Interviewer: The target is RNA polymerase subunit sigma-24 from Planctomycetota, possibly just one domain of it: MNGDDEKQVKAVLSGDRKAFDVLVGRYQRQAVAVAARMLGNIDDAMEAAQEGFLRAYQALGQLKEPARFGPWLMKIMANQALNARRSRRRDPKLSLTRPLGPDKQDDAPLPLASKDPTVTEQLAAGELAEALQQAIDELPENLRTPLILFSVEKLPQKEIADIMNCSLQTVKWSVFEARRQLRKRLQKML

The starting design is a 65-residue minibinder: MKKKKKKKLLIILDKMLKLLKKLWKIAKKNGNEEDAEKIDFLLKILESIIEQLKNDDSDDDDDDD

A model of the two together, with the target as the first chain:
Amino acid sequence: MNGDDEKQVKAVLSGDRKAFDVLVGRYQRQAVAVAARMLGNIDDAMEAAQEGFLRAYQALGQLKEPARFGPWLMKIMANQALNARRSRRRDPKLSLTRPLGPDKQDDAPLPLASKDPTVTEQLAAGELAEALQQAIDELPENLRTPLILFSVEKLPQKEIADIMNCSLQTVKWSVFEARRQLRKRLQKML
Amino acid sequence: MKKKKKKKLLIILDKMLKLLKKLWKIAKKNGNEEDAEKIDFLLKILESIIEQLKNDDSDDDDDDD
């Protein structure tokens, strides 16, 4: 699939606009998810992702390595989310606070006949997931963005520095401090 | 002393990671794609924290009196 990105990028650069629709279809969920994690609002995230794809299309000729379209696109999506957040007062993130396990399961008790986690373990894992998500949401934006780009999107820190228009040292500090603040939050839960 | 606290934290974080992986598997089996994606995101963040703690453990203890 990612090797196919290279073919689609080259096709777009040669004038085949339909090839870009393939790339949009491939990355749309991921782009919206990245934006939503930064903005905390799904409607704003969809709008930012749409703008990010437009900018990616316009800037596609600047992509040095067509096979790296995915990470390059995520850089653009992060920039769009930052721009959107900067120009908007933050609304509280309402649509993403849904509890884990609301469920469809009808509260039917599961038998404990397998290696699956117990009900108590499932509840503890759910509480952990919610607490970790809350801690990430409460990070300052200048820490959260580099953390996500480094830890989730797996971009090298030098590339993150280019995206954020800051020094490599600033990125290293930001990722370190974000992880440190999250670690402290997790320690308090213990 | 500081190294001992970090090792305890690593053990706890690894247990948290294993619990989240179990929850992720349940969400995937149940077709709850939204929950699975949310948990996968959290797994990646937690793994990043664990990696940082492991790497810093070897050279960070200057002020441990």
């Amino acid at each position: 699939m990612n090797g196919d990105d290279e073919k689609q990028v080259k096709a777009v650069l040669s004038g085949d606009r339909k090839a870009f629709d393939v790339l949009v279809g491939r990355y749309q969920r991921q782009a919206v998810a990245v934006a939503a994690r930064m903005l905390g609002n799904i409607d704003d995230a969809m709008e930012a992702a749409q703008e990010g794809f437009l900018r990616a299309y316009q800037a596609l000729g600047q992509l040095k390595e067509p096979a790296r379209f995915g990470p390059w696109l995520m850089k653009i999506m992060a920039n769009q989310a930052l721009n959107a957040r900067r120009s908007r007062r933050r609304d509280p993130k309402l649509s993403l606070t849904r509890p884990l396990g609301p469920d469809k399961q009808d509260d039917a008790p599961l038998p404990l006949a397998s290696k699956d986690p117990t009900v108590t373990e499932q509840l503890a894992a759910g509480e952990l997931a919610e607490a970790l998500q809350q801690a990430i949401d409460e990070l300052p934006e200048n820490l959260r963005t580099p953390l996500i780009l480094f830890s989730v999107e797996k971009l090298p820190q030098k590339e993150i520095a280019d995206i954020m228009n800051c020094s490599l040292q600033t990125v290293k500090w930001s990722v370190f401090e974000a992880r440190r603040q999250l670690r402290k939050r997790l320690q308090k839960m213990l | 002393m500081k190294k001992k606290k970090k090792k305890k934290l690593l053990i706890i974080l690894d247990k948290m990671l294993k619990l989240l992986k179990k929850l992720w598997k349940i969400a995937k089996k149940n077709g709850n794609e939204e929950d699975a994606e949310k948990i996968d995101f959290l797994l990646k963040i937690l793994e990043s924290i664990i990696e940082q703690l492991k790497n810093d453990d070897s050279d960070d203890d200057d002020d441990d009196d």

Where do they meet?

Designer: Every structure and effect here comes from a computed prediction of the interface, not from measurement. The binder's first helix lies along target Ala125, Leu128 and Ala129 and reaches Leu190. Its second covers a hydrophobic patch of target Ile136, Leu147, Ile148 and Val152, then passes Ser151, Arg179 and Arg183. Each variant is made from the baseline, the best design so far, and compared with it. Edits always name binder residues.

Interviewer: What does Glu33→Asp + Glu37→Lys + Phe41→Ile + Ser48→Thr do?

Designer: It is predicted to diminish binding sharply. Both glutamates lose their salt bridges to target Arg29. Phe41 spans target Arg37, Ile136, Ile148 and Val152, whereas the smaller isoleucine reaches only Val152. Thr48 touches target Ser151 and Arg179 without serine's hydrogen bonds. The binder shifts, and any of these second-helix losses could contribute.

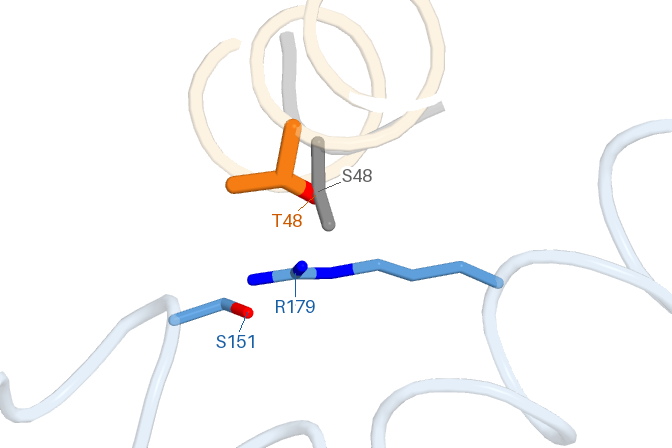
Ser48→Thr near target Ser151 and Arg179, with the old binder laid onto the new pose, the old side chain gray, the new orange and target residues blue. Throughout, dashed lines are the polar contacts of just the one model drawn; the discussion ignores those that don't recur across predictions.

Interviewer: And Glu37→Ala + Ser48→Gln?

Designer: This is expected to be a much weaker binder. Alanine cannot pair with target Arg29, and glutamine keeps a hydrogen bond to target Arg179 but loses the one to Ser151. As the binder moves, its Ile26 leaves target Gln122 and its Ile45 leaves target Leu147, so the disruption extends beyond the edited positions.

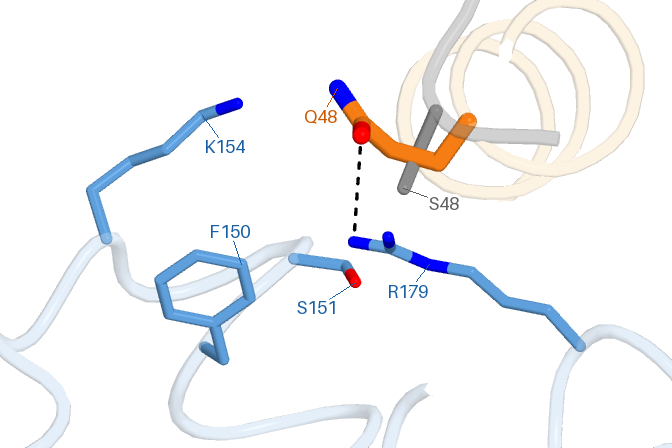
Ser48→Gln beside target Ser151, Lys154 and Arg179.

Interviewer: How does Asn30→Met + Leu42→Gln fare?

Designer: The pair is predicted to diminish binding. Position 30 has no lasting contact either way. Leu42, in the second helix, rests against target Ala129, Leu132 and Gln133, while glutamine retains only Ala129. Binder Met16 and Leu20 also lose packing as the pose changes. A polar amide probably suits this largely nonpolar spot poorly.

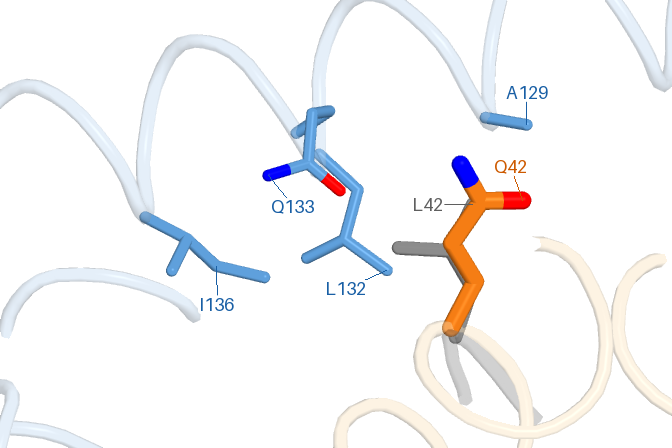
Leu42→Gln with target Ala129, Leu132, Gln133 and Ile136.

Interviewer: What about Glu33→Asp + Ser48→Asp?

Designer: Predicted binding is about unchanged, and the baseline stays. Asp48 keeps the hydrogen bond to target Ser151 and forms a salt bridge with Arg179. The shorter acid at 33 loses target Arg29, and binder Lys38 slips off target Leu100. Gains and losses may cancel.

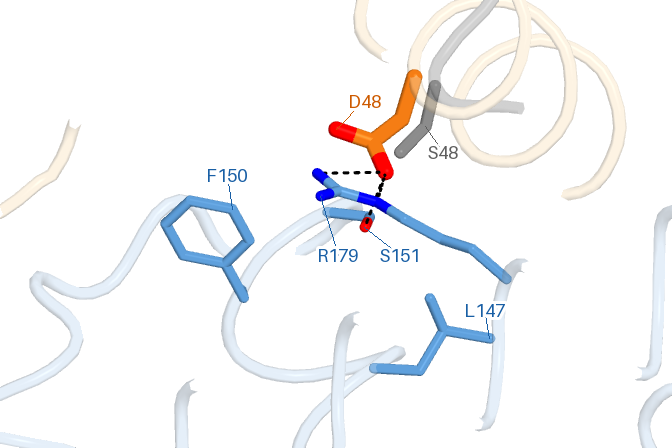
Ser48→Asp among target Leu147, Ser151 and Arg179.

Interviewer: Take Leu19→His + Ile26→Asp + Asn30→Thr + Leu42→Phe.

Designer: A weaker binder is expected. In the first helix, position 19 gives up target Glu121 and Ala125, position 26 gives up target Pro117 and Gln122, and position 30 stays unengaged. Phe42 keeps leucine's partners and adds target Leu110 in a shifted pose. That suggests the cost lies in making the first helix more polar, though the ring may contribute.

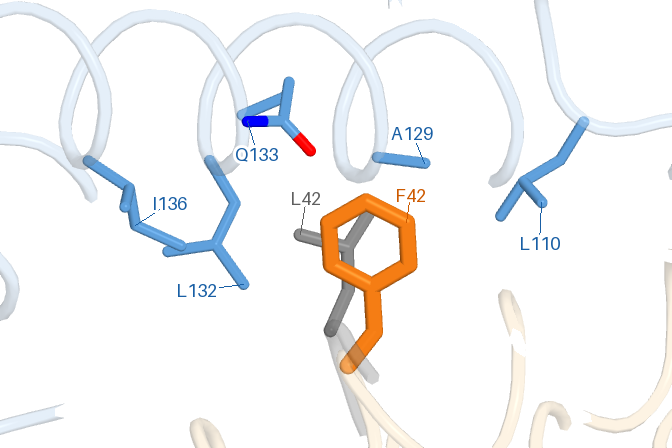
Leu42→Phe with target Leu110, Ala129, Leu132 and Gln133.

Interviewer: What happens with Phe41→Trp + Ile45→Leu?

Designer: These edits are predicted to diminish binding greatly. The original residues sit a helical turn apart and share target Ile136 and Val152. The variant cannot be placed reliably, so there are no new contacts to interpret. Both replacements are hydrophobic, which hints that size and branching matter on this patch too.

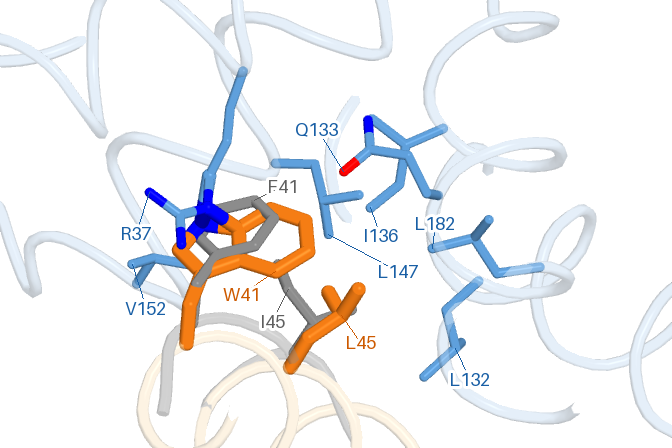
Phe41→Trp + Ile45→Leu with target Arg37, Ile136, Leu147 and Val152.

Interviewer: And Met16→Tyr + Leu20→Val + Leu23→Arg + Leu46→Gln?

Designer: The result is expected to be a far weaker binder. Tyr16 keeps target Leu128 but trades Leu190 for Ala124. The shorter Val20 loses target Leu128 and Ala129, and Arg23 leaves target Ala125 for Leu112. Gln46 meets target Leu132 more fully than leucine does, but binder Lys22 and Ile26 lose their contacts. The first helix appears to be unseated.

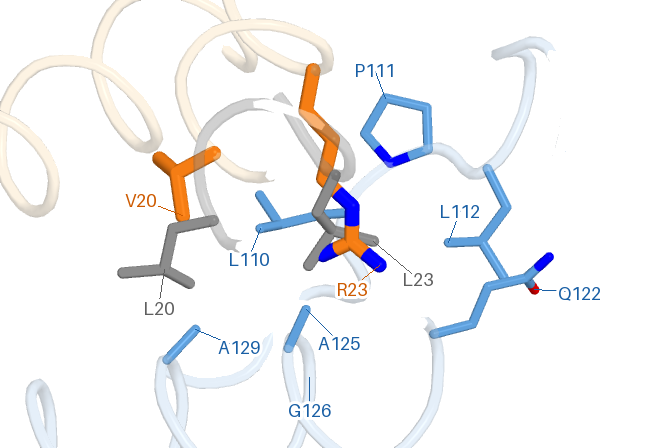
Leu23→Arg + Leu20→Val near target Leu112, Ala125 and Ala129.

Interviewer: What comes of Leu9→Ala + Asp40→Asn?

Designer: This is predicted to boost binding, and both edits enter the baseline. Leu9, early in the first helix, lies against target Arg183 and Gln187. Alanine only grazes Gln187, while binder Leu13 now meets that arginine, perhaps because there is more room. Position 40 loses a negative charge but has no stable contact before or after. The contacts do not settle which edit helps.

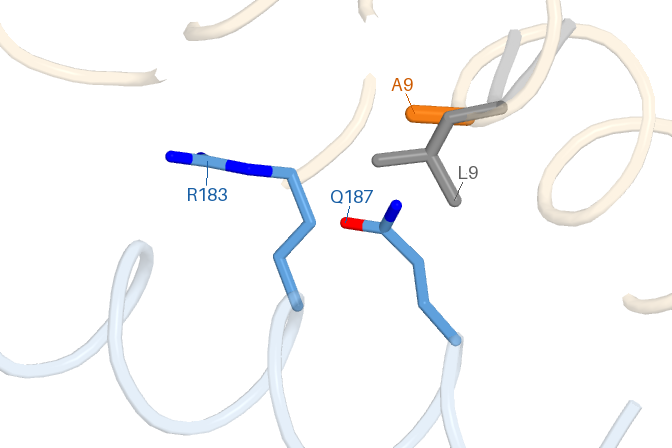
Leu9→Ala beside target Arg183 and Gln187.

Interviewer: How about Ile49→Tyr + Asp56→His?

Designer: It is expected to be a weaker binder. Tyr49 gains a hydrogen bond to target Arg183 but loses isoleucine's contact with Leu182. His56, in the binder's tail, loses a faint contact with target Phe176. The pose shifts, giving binder Leu23 and Asp35 new partners while Leu13 and Leu19 lose packing. The ring may be too bulky here.

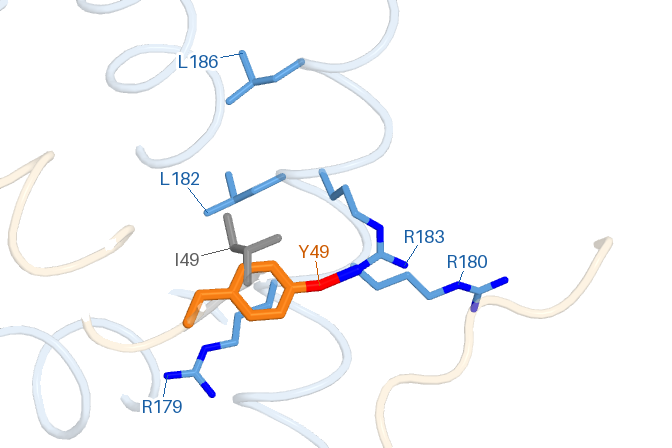
Ile49→Tyr among target Arg179, Leu182 and Arg183.

Interviewer: What of Lys29→Asp + Lys38→Met + Ser48→Glu + Asp64→Thr?

Designer: Together they are predicted to diminish binding, which the contacts do not explain. Glu48 keeps the hydrogen bond to target Ser151 and forms salt bridges with Lys154 and Arg179. Asp29 loses a glancing contact with target Ala113, Met38 brushes target Leu96, and position 64 stays free. Extra salt bridges do not guarantee a better prediction.

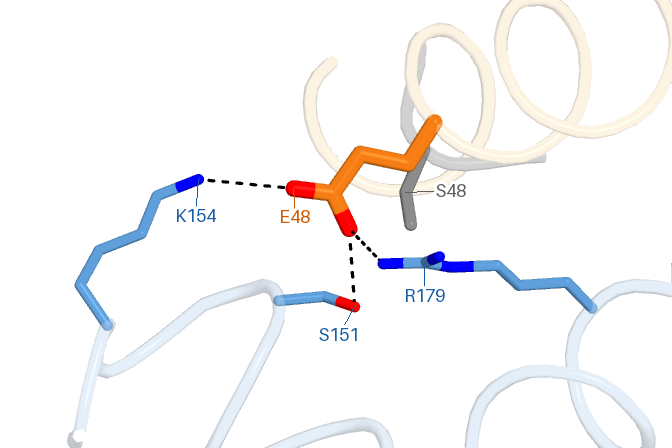
Ser48→Glu with target Ser151, Lys154 and Arg179.

Interviewer: And Met16→Gln + Asp56→Glu?

Designer: A stronger binder is expected, and it becomes the baseline. Glutamine preserves methionine's packing against target Leu128, Leu186 and Leu190 and adds a hydrogen bond to the Leu186 backbone. Binder Gln52 gains one to target Arg179, while position 56 still just skims target Phe176. Adding a polar bond without sacrificing packing plausibly helps, though neither edit is isolated.

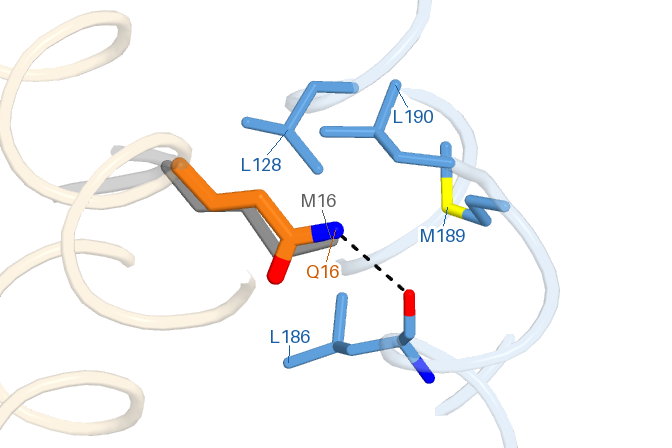
Met16→Gln among target Leu128, Leu186, Met189 and Leu190.

Interviewer: Where does Ala9→Gln + Leu42→Met lead?

Designer: It is predicted to diminish binding substantially. Position 9 moves from target Gln187 to Arg183, and Met42 loses target Ala129. The repositioned second helix gains contacts, but binder Leu13 leaves target Arg183 and Leu186, and binder Gln16 loses its backbone bond. A long side chain at 9 may compete with Leu13, consistent with the earlier alanine edit.

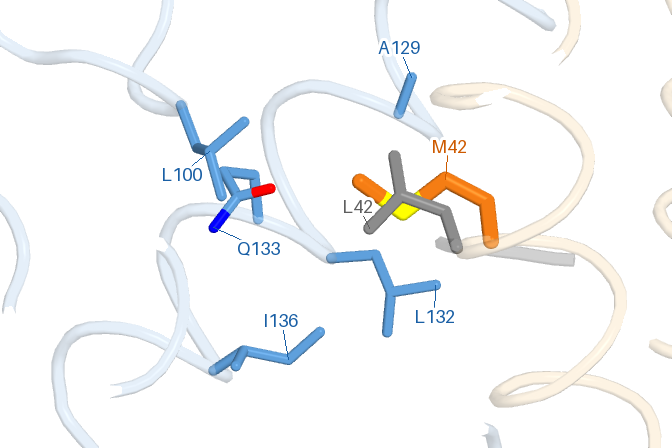
Leu42→Met beside target Ala129, Leu132 and Gln133.

Interviewer: What does Leu19→Gln + Leu20→Met give?

Designer: This variant is expected to be a weaker binder. Met20 retains target Leu128 and Ala129. Leu19, however, sits against target Glu121, Ala124 and Ala125, and glutamine makes only slight contact with that helix. With the shift, binder Lys22 loses its salt bridge to target Glu121, and binder Gln52 its bond to target Arg179. As with histidine, polarity at 19 seems unhelpful.

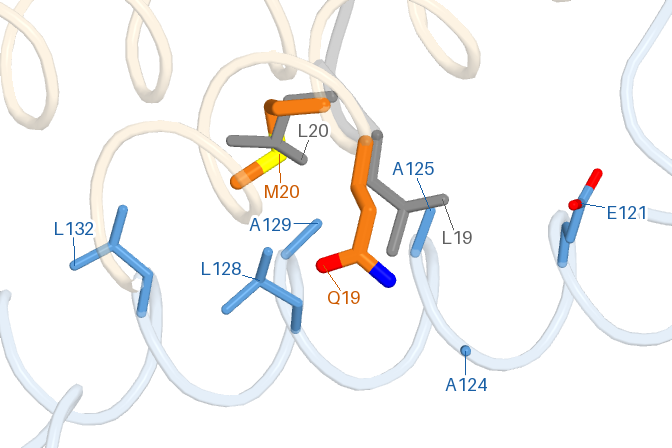
Leu20→Met + Leu19→Gln near target Glu121, Ala124, Ala125 and Leu128.

Interviewer: Consider Ile12→Lys + Leu19→Met + Lys22→Ser + Leu53→Thr.

Designer: The set is predicted to boost binding, and all four join the baseline. Lys12 exchanges packing against target Leu190 for hydrogen bonds to the backbones of Gln187 and Met189. Met19, flexible and still nonpolar, covers target Ala124, Ala125 and Leu128. Thr53 stays against target Arg183 and adds a hydrogen bond. Ser22 gives up the salt bridge to target Glu121, while binder Gln16 gains a bond to the target's Leu190 backbone. No single edit can take the credit.

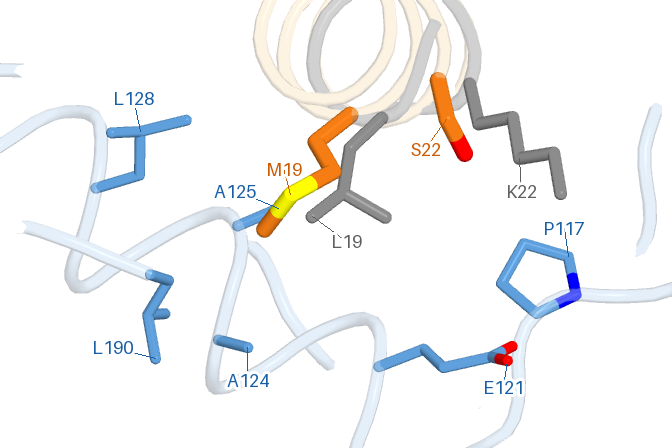
Leu19→Met + Lys22→Ser with target Pro117, Glu121, Ala125 and Leu128.

Interviewer: What about Asp35→Arg + Glu37→Ala?

Designer: Binding is expected to stay roughly level, so neither is kept. Position 35 loses target Leu100, as does binder Leu23. Binder Glu37, which in this baseline pairs with target Arg37, loses that salt bridge. These contacts near the start of the second helix appear dispensable here.

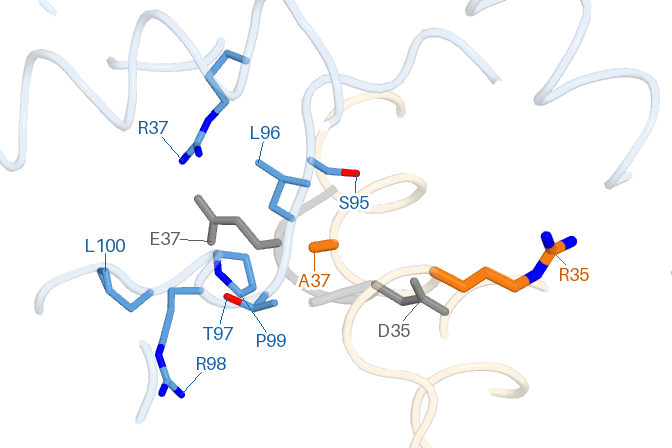
Asp35→Arg + Glu37→Ala near target Arg37, Arg98 and Leu100.

Interviewer: And Lys18→Ala + Asn30→Ser + Asp35→Arg + Glu37→Ala?

Designer: Little change in binding is predicted, and the baseline holds. The same losses recur, and binder Lys38 no longer rests on target Leu96. Lys18 has no regular partner to lose, and Asn30 only brushes target Pro102 and Lys104, which may be why replacing them adds no clear cost.

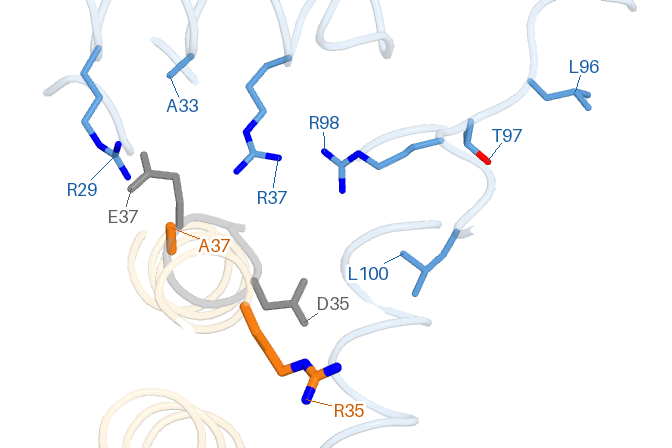
Glu37→Ala + Asp35→Arg with target Arg29, Arg37, Leu96 and Leu100.

Interviewer: How does Gln16→Leu + Ile26→Thr + Phe41→Glu + Thr53→Tyr compare?

Designer: It is expected to be a weaker binder. Leu16 still packs but cannot make glutamine's hydrogen bonds, Thr26 loosens from target Gln122, and Tyr53 touches target Arg183 without bonding to it. Glu41 retains only target Val152, and its charge probably suits the hydrophobic patch poorly. The pose shifts too, moving binder Lys12 to target Leu190.

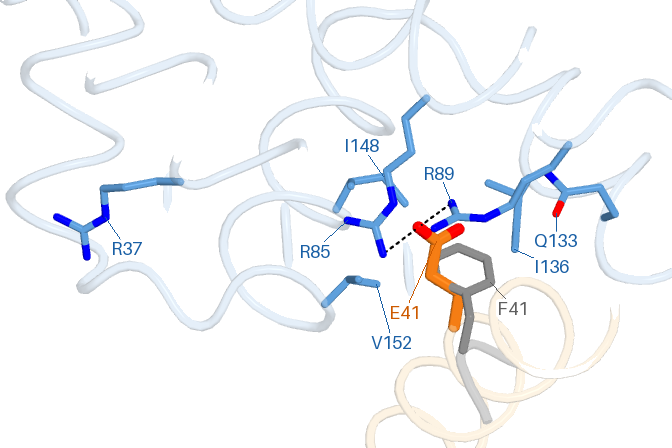
Phe41→Glu with target Arg37, Ile136, Ile148 and Val152.

Interviewer: Which design is best overall?

Designer: The one carrying Leu9→Ala + Ile12→Lys + Met16→Gln + Leu19→Met + Lys22→Ser + Asp40→Asn + Leu53→Thr + Asp56→Glu. It is expected to be a much stronger binder than the start, and its interface is confidently predicted.

Its sequence is: MKKKKKKKALIKLDKQLKMLKSLWKIAKKNGNEEDAEKINFLLKILESIIEQTKNEDSDDDDDDD

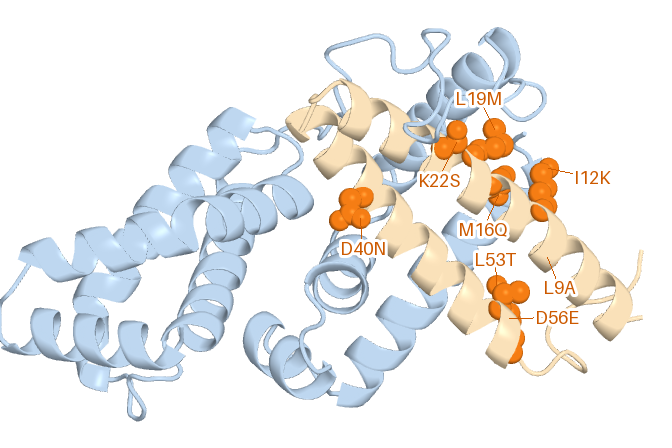
The final complex, with the target pale blue, the binder pale orange and side chains that differ from the start as orange spheres.

Interviewer: What does this target want from a binder?

Designer: The predictions favor a closely fitted hydrophobic center, though the edits come in groups, so each preference is an inference. On the second helix, that means Phe41 and Ile45 over target Ile136 and Val152, Leu42 against target Ala129 and Leu132, and Ile49 against target Leu182. On the first, it means nonpolar residues at 19, 20, 23 and 26, facing the target's stretch from Gln122 to Ala129.

Around that center, they favor hydrogen bonds that preserve packing: binder Lys12 and Gln16 to the target's C-terminal backbone, and binder Thr53 to target Arg183. Position 9 seems best kept small. Position 48 suits serine bonding to target Ser151 and Arg179, with aspartate apparently tolerated. The acids at 35 and 37 look replaceable in the final design.

Variants that make the hydrophobic center polar, enlarge 41 or 49, or put threonine, glutamine or glutamate at 48 are all predicted to bind more weakly, even when they gain a hydrogen bond or salt bridge.